# A helical minibinder against SUS1

A phenylalanine on the target lay ringed by side chains from two helices of the binder. It belonged to SUS1, a transcription and mRNA export factor from *Debaryomyces hansenii*, and the binder was a 93-residue miniprotein with three helices and a tail.

Target sequence: MTQQQDELDQIKSQIQEHLISSGNYDIINKQLKLQLYESGWFDKVTQLANRELQENSAHDTAVSFDQLFSFVKPKAEEMVPSNIKEDVLERLKDYLDDVIQ

Starting design: SSKAKEIIKKLKARIKELKKLAKKYKKSSNPLISILVIAANAFIMALEKKLKEVDPDDEEILEEYLKRGEDFIKLVKEFYEILPYQLLPDPFN

The predicted pose of the binder on its target:
């Protein structure tokens, strides 16, 4: 929209690049994956994928992998517990506070 | 039939290849790849179930399953290469 928006996009890109190159992106992802596992998220997403395939098999409908993944991905993202999302945001805020010093 | 047995052998080799890819991709720390692996494992199990239920002499349906397995391998590899570049972990950032 404005020159201010372009500057924000550049700052976000620089933060993202630093997050990845510093290894913090990988650290945050590993912690998130552990929390998702402990919450039962992996099991719930697995059940979702299996049920979708069983329902379409019963209707003699051929399901491609692309169709399965397009169905599962947004639902799996929605199934992330809100407390886990909040923890990830807090970790990102802590990282930004350290970098801004 | 002899041709049907050959198609089944190829399909089993494709399933083995898919299991190996899923195991390799499971090592990724990226949760989007975790979704891909979960979906892939579910699809592999469905293919194995259908292979057990199919008439082992029905060449036409076995060829269809083989094509689906080959298309699946291509898509899983393509998604693995693309997904890490789509997101930071939380778009609400």
């Amino acid at each position: 929209m404005t020159q201010q928006q372009d500057e924000l996009d550049q700052i976000k890109s620089q933060i993202q690049e630093h997050l990845i190159s510093s290894g913090n992106y990988d650290i945050i992802n590993k912690q998130l994956k552990l929390q998702l596992y402990e919450s039962g998220w992996f099991d719930k997403v697995t059940q979702l994928a299996n049920r979708e395939l069983q329902e379409n098999s019963a209707h003699d409908t051929a399901v491609s992998f692309d169709q399965l993944f397009s169905f599962v991905k947004p639902k799996a993202e929605e199934m992330v517990p809100s407390n886990i999302k909040e923890d990830v945001l807090e970790r990102l805020k802590d990282y930004l506070d350290d970098v801004i010093q | 039939s002899s041709k049907a047995k050959e198609i089944i052998k190829k399909l089993k080799a494709r399933i083995k290849e898919l299991k190996k890819l899923a195991k390799k991709y499971k090592k990724s720390s990226n949760p989007l790849i975790s979704i891909l692996v979960i979906a892939a494992n579910a699809f592999i199990m469905a293919l194995e179930k259908k292979l057990k239920e199919v008439d082992p002499d029905d060449e036409e349906i076995l060829e269809e399953y083989l094509k689906r397995g080959e298309d699946f391998i291509k898509l899983v590899k393509e998604f693995y290469e693309i997904l890490p570049y789509q997101l930071l972990p939380d778009p609400f950032n």

All structures and outcomes here were computed rather than measured in an experiment.

That phenylalanine, target Phe65, met the binder's second and third helices, as did nearby Phe69. The loop leading into helix 2 lay against target Asp26, Lys30 and Lys33, while the tail reached target Tyr25. Each mutant was built on the best design so far and compared with it, and substitutions were carried forward only when the mutant came out ahead.

## The rim of the site and the helical face

The first mutant, K50S/R68Y, was predicted to diminish binding severely. Binder Lys50 had rested against target Ser57, and binder Arg68 against Ala62 in a target loop. The mutant could not be placed reliably, so neither substitution could be singled out.

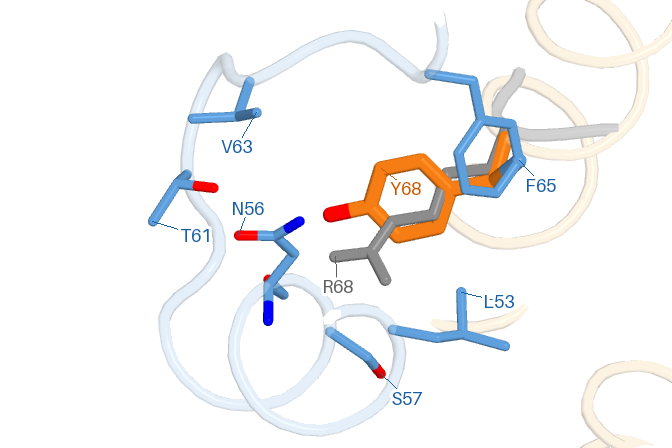
R68Y near target Leu53, Thr61 and Phe65, with the old binder overlaid on the new pose, the old side chain gray, the new one orange and target residues blue. The close-ups each come from a single predicted structure, whose polar contacts are dashed; some don't hold up in repeat predictions, and the text doesn't count them.

A40T/R68L/L87F/P89L underperformed by a wide margin in silico. In the tail, Phe87 reached target Gln16, Leu19 and Tyr25, and Leu89 found a patch around target Val80 and Val88. Binder Thr40, however, lost the contact that alanine had made with target Phe65. A branched, polar side chain may have fitted poorly there, although it was never tested alone.

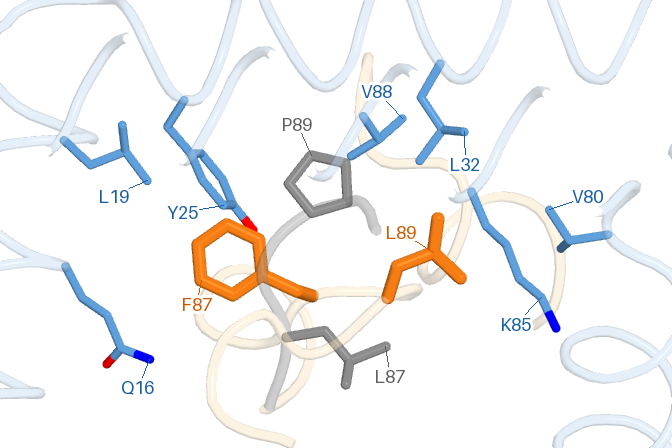
P89L and L87F near target Leu19, Tyr25, Val80 and Val88, with the old binder overlaid on the new pose.

S29Q/P31E/N93W was predicted to destabilize the complex greatly. Binder Ser29 had hydrogen-bonded to target Asp26, and binder Pro31 had touched target Leu32 and Leu36. A charge beside those leucines could have been costly, but no dependable pose emerged to support that inference.

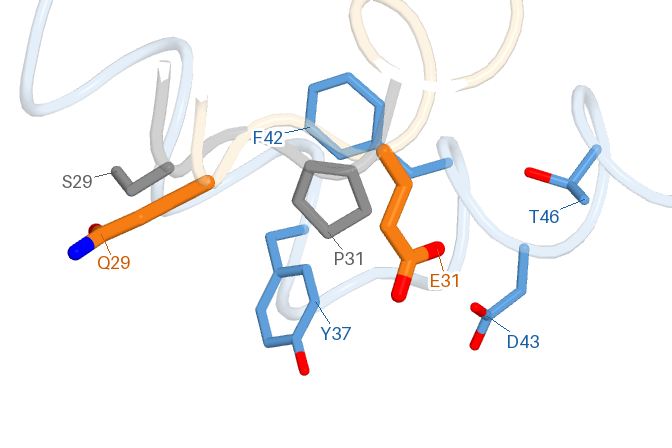
P31E and S29Q with target Tyr37, Phe42, Asp43 and Thr46, the old binder superimposed on the new pose.

With L32D/A39I/Q86F, predicted binding diminished. On helix 2, Ile39 extended the reach of the old alanine to target Phe69 and Val72, while neighbouring binder Phe43 lost its hold on target Ser64 and Phe65, which suggested crowding. Binder Asp32 formed a salt bridge with target Lys73 but also approached the like charge of Glu77.

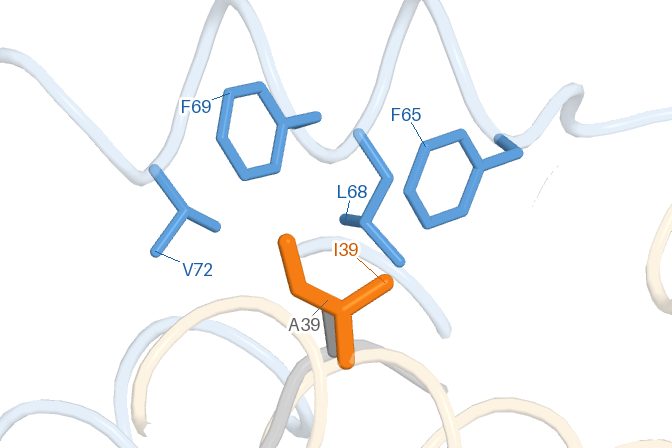
A39I among target Phe65, Leu68, Phe69 and Val72.

A46Q/F79Y outperformed the starting design in silico and became the best design so far. On helix 3, Tyr79 kept the ring's contacts with target Phe65 and Phe69 and added a hydrogen bond to Asp66. Binder Gln46 lay against target Leu53, as alanine had. The new hydroxyl offered a plausible explanation, though the two substitutions were not separated.

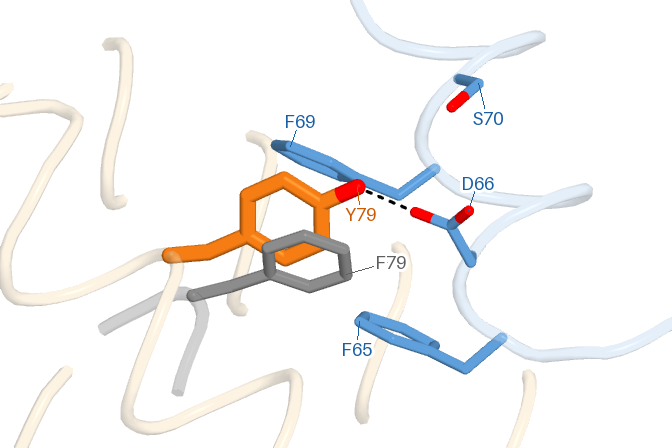
F79Y beside target Phe65, Asp66, Phe69 and Ser70.

## The loops flanking the helices

S29K/P31M/K50N/L87Y left predicted binding about the same. Binder Lys29 still touched target Asp26 but lacked the serine's hydrogen bond, while binder Met31 kept the contacts with target Leu32 and Leu36 and reached Trp41. Binder Asn50 made no lasting contact. Small gains and losses may have cancelled.

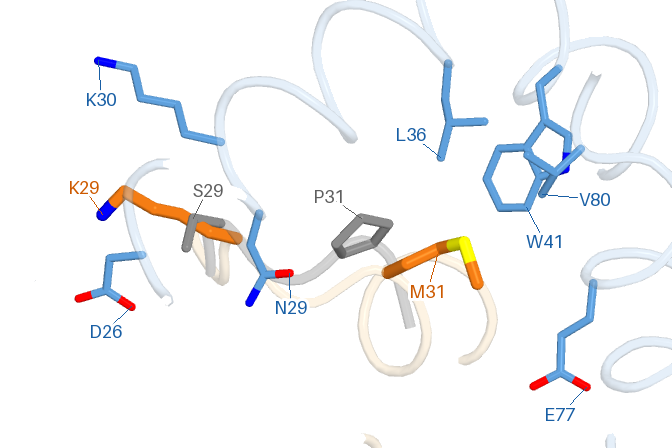
P31M and S29K near target Asp26, Lys30, Leu36 and Trp41.

For K26Y/I38V/R68D/Q86W, the prediction was a strongly destabilized complex. Binder Ile38 had nestled against target Phe42, Val45 and Thr46, and binder Arg68 and Gln86 had both supplied hydrogen bonds. All of these were put at risk together, and without a trustworthy pose the cause remained open.

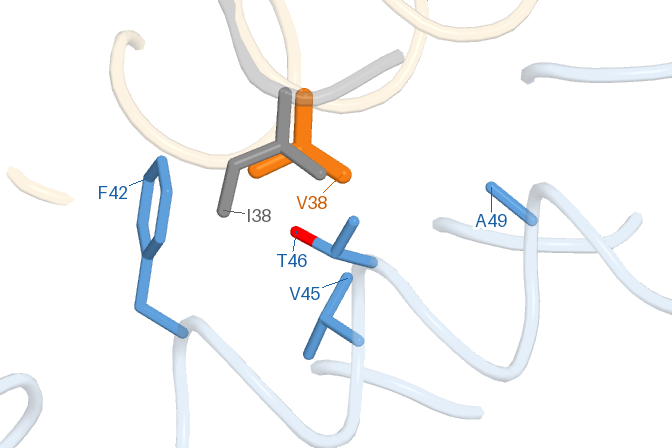
I38V facing target Phe42, Val45, Thr46 and Ala49.

I61K/R68L/L75E was predicted to boost binding slightly, and all three helix 3 substitutions were carried forward. Binder Leu68 gave up the arginine's hydrogen bond to the backbone of target Val63 and settled against Ser64. Binder Glu75 stayed beside target Asp66 and gained a hydrogen bond to its backbone. Backbone amides at the start of a helix often welcome a carboxylate, which may have offset the nearby negative charge.

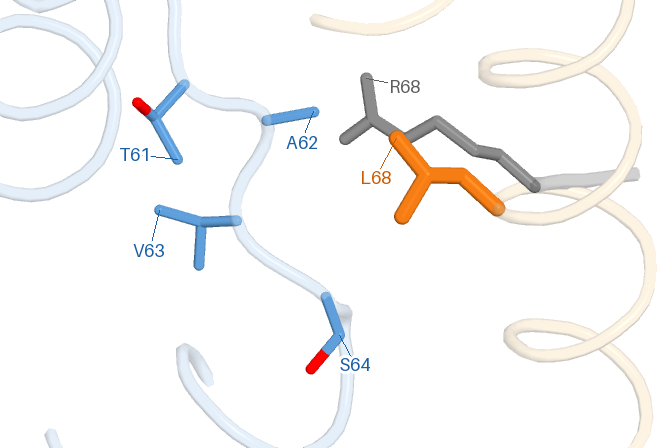
R68L beside target Thr61, Ala62, Val63 and Ser64.

## The tail and the loop before helix 2

V76T/P89F performed on a par with the best design so far in silico. In the tail, Phe89 spread across target Leu32, Val80, Lys85 and Val88, but binder Pro91 lost touch with target Leu92. Binder Thr76 only grazed target Phe65, where valine had packed. The broader contact at position 89 thus came with no net gain.

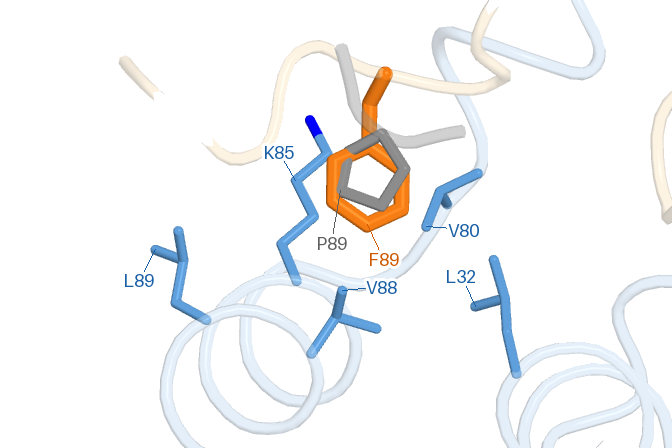
P89F among target Leu32, Val80, Lys85, Val88 and Leu89.

S29N/K50E/P84K/L88F was predicted to stabilize the complex and took over as the best design so far. In the tail, Phe88 kept the leucine's contact with target Glu77 and extended to Val80. Binder Asn29 lay against target Asn29 and Lys30 without the old hydrogen bond to Asp26, while binder Glu50 and Lys84 scarcely met the target. The larger ring may have helped by burying more surface, but its share was not isolated.

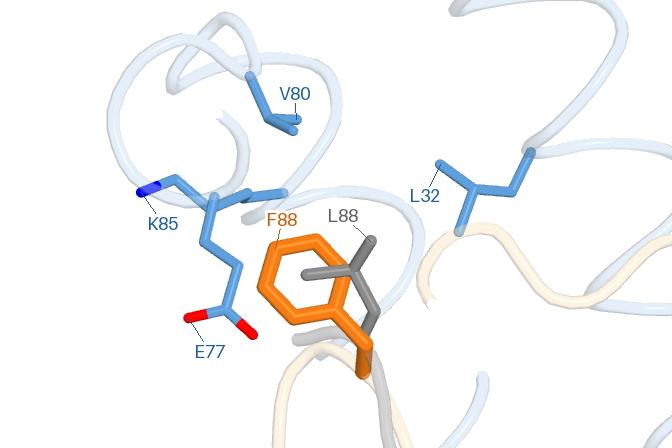
L88F near target Leu32, Glu77, Val80 and Lys85.

N29H/F72V made no appreciable difference to predicted binding. Binder His29 touched the same residues as asparagine, and Val72 on helix 3 still reached target Phe65. A smaller hydrophobic group apparently sufficed there, although a new salt bridge between binder Asp90 and target Lys12 may have compensated.

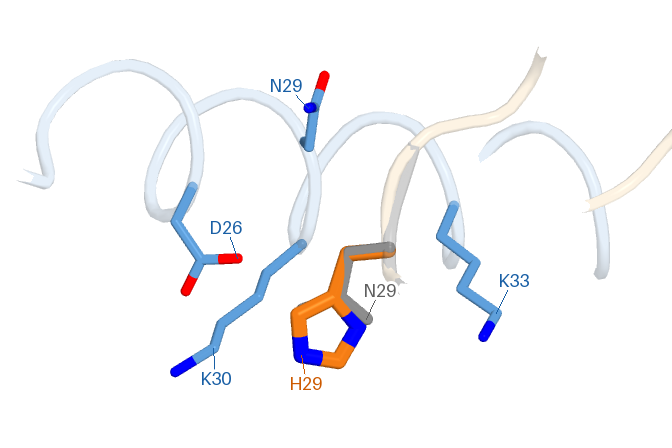
N29H beside target Asp26, Asn29, Lys30 and Lys33.

The computed stability of the complex also held steady with N29D/Y79Q/Y85F/Q86K. Binder Asp29 formed salt bridges with target Lys30 and Lys33, a natural match for that basic edge. Meanwhile binder Gln79 kept target Phe69 but lost Phe65 and the hydrogen bond to Asp66. Either the effects balanced, or neither mattered much.

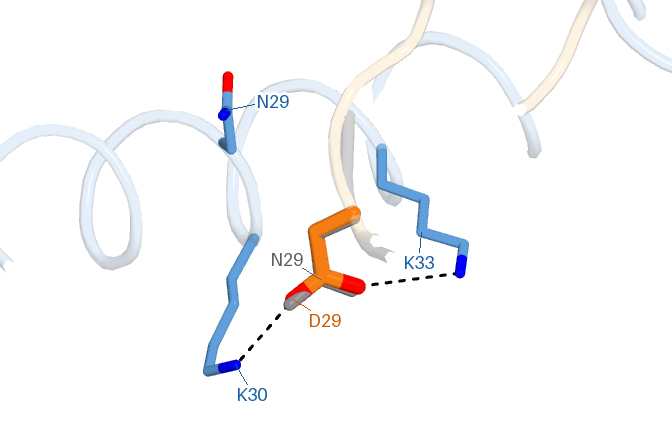
N29D beside target Asn29, Lys30 and Lys33.

A39V/Q86R/P89F underperformed slightly in silico. Binder Val39 reached target Leu68, Phe69 and Val72, binder Phe89 widened the tail's footprint, and binder Arg86 preserved a backbone hydrogen bond to target Tyr25. These contacts did not explain the decline, but both mutants that enlarged Ala39 had fallen behind, hinting at limited room.

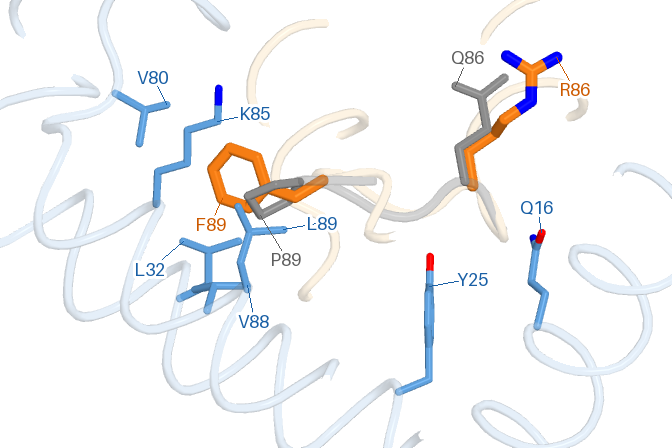
P89F and Q86R with target Gln16, Tyr25, Leu32, Val80 and Val88.

E50M/Y79L/L87I/P91A was predicted to diminish binding. Binder Ala91 no longer covered target Leu92 and Leu96, binder Ile87 traded target Leu19 for Ile20, and binder Leu79 could not hydrogen-bond to target Asp66. Since that bond had been lost before without a net penalty, the loosened tail was a reasonable suspect, though an unproven one.

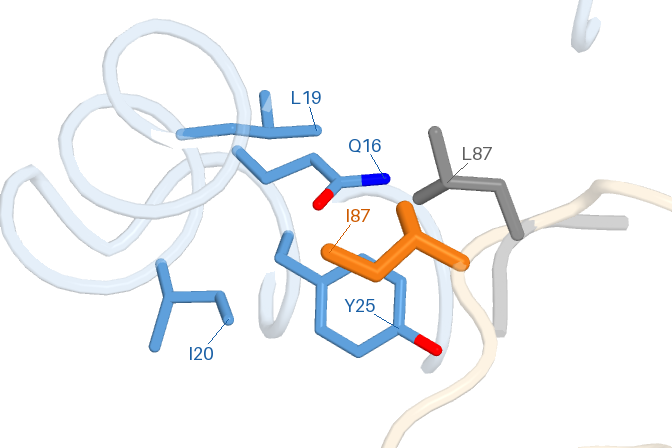
L87I among target Gln16, Leu19, Ile20 and Tyr25.

N29S/Y85K/F92L probably underperformed in silico, though the comparison was uncertain. Binder Ser29 restored the hydrogen bond to target Asp26. In the tail, however, Lys85 left target Ile20 for a backbone hydrogen bond with Gln16, and binder Leu92 fell short of target Leu96. The polar gains may not have repaid the lost hydrophobic cover.

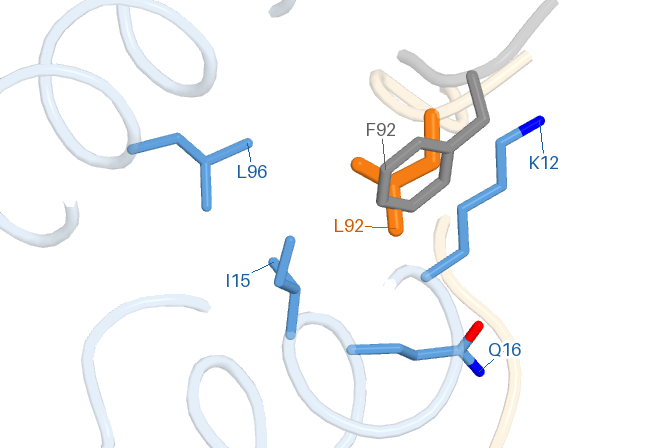
F92L near target Lys12, Ile15, Gln16 and Leu96.

## The hydrophobic face of helix 2

I38Y/P91L was predicted to destabilize the complex. Binder Tyr38 retained target Phe42 but lost Val45 and Thr46, as though the long ring could not sit where the compact isoleucine had. Binder Leu91 also shifted from target Leu92 and Leu96 to Val88 and Leu89, so either substitution could have been responsible.

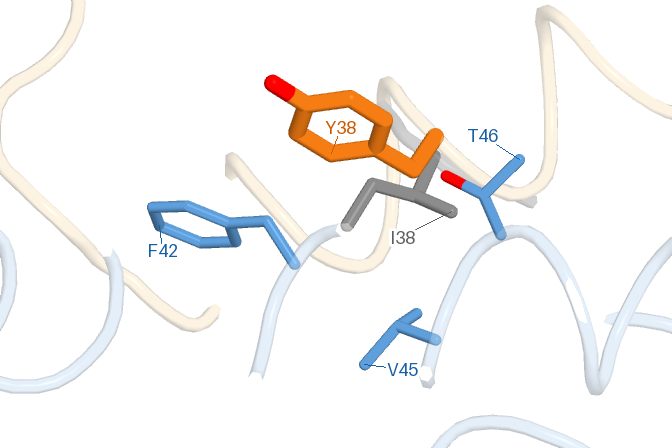
I38Y facing target Phe42, Val45 and Thr46.

In silico, L36Y/F43M/Q46W/E75W underperformed the best design so far. Binder Met43 lacked the phenylalanine's contacts with target Leu53 and Val63, and binder Trp75 lost the hydrogen bond to the backbone of target Asp66. Binder Tyr36 found no new partners, and a hydrogen bond from binder Trp46 to target Ser57 was apparently too little compensation.

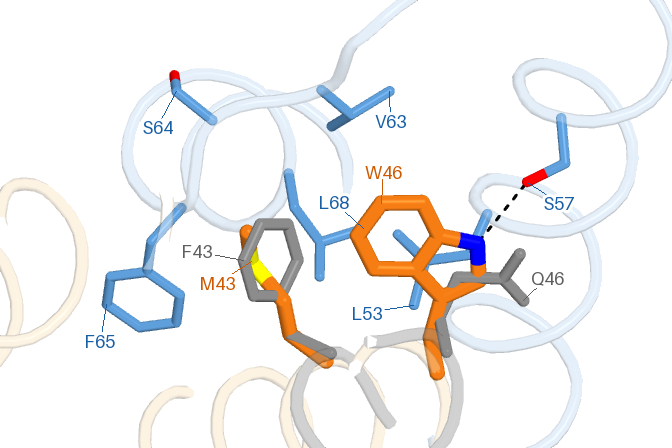
F43M and Q46W near target Leu53, Ser57, Val63, Phe65 and Leu68.

## The interface as a whole

The overall best design combined A46Q/F79Y, I61K/R68L/L75E and S29N/K50E/P84K/L88F. It far outperformed the starting design in silico, and its interface was modelled with confidence.

Final sequence: SSKAKEIIKKLKARIKELKKLAKKYKKSNNPLISILVIAANAFIMQLEKELKEVDPDDEEKLEEYLKLGEDFIKEVKEYYEILKYQLFPDPFN

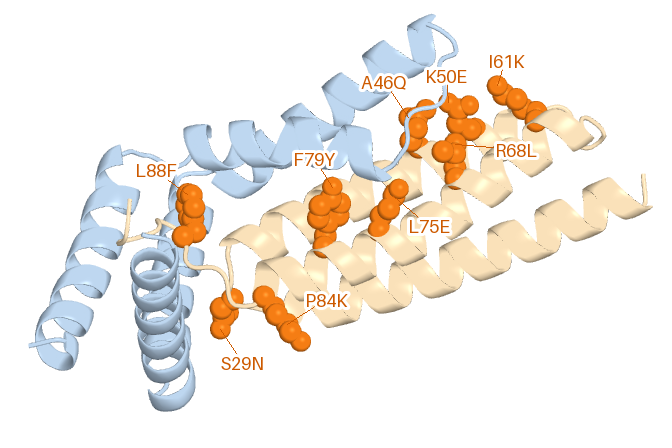
The whole final complex, with the target pale blue, the binder pale orange and the side chains that differ from the start as orange spheres.

The predictions favored a closely fitted hydrophobic face around target Phe65 and Phe69, built from binder Leu36, Phe43, Phe72 and Val76, with small alanines at 39 and 40. Beside it, binder Ile35 and Ile38 covered target Trp41 and Phe42. At the edge, the favored design offered target Asp66 hydrogen bonds from binder Glu75 and Tyr79, while binder position 29 accepted a range of polar side chains.

Along the tail, the predictions favored aromatic residues at 85, 88 and 92, leucine at 87 and proline at 91, covering target Leu19, Ile20, Val80, Leu92 and Leu96. They disfavored mutants that enlarged the binder's central alanines, replaced its Ile38 or Phe43, or pulled the tail away from target Leu96. Because the substitutions came in groups, these preferences remained inferences, but added contacts alone were repeatedly a poor guide to predicted binding.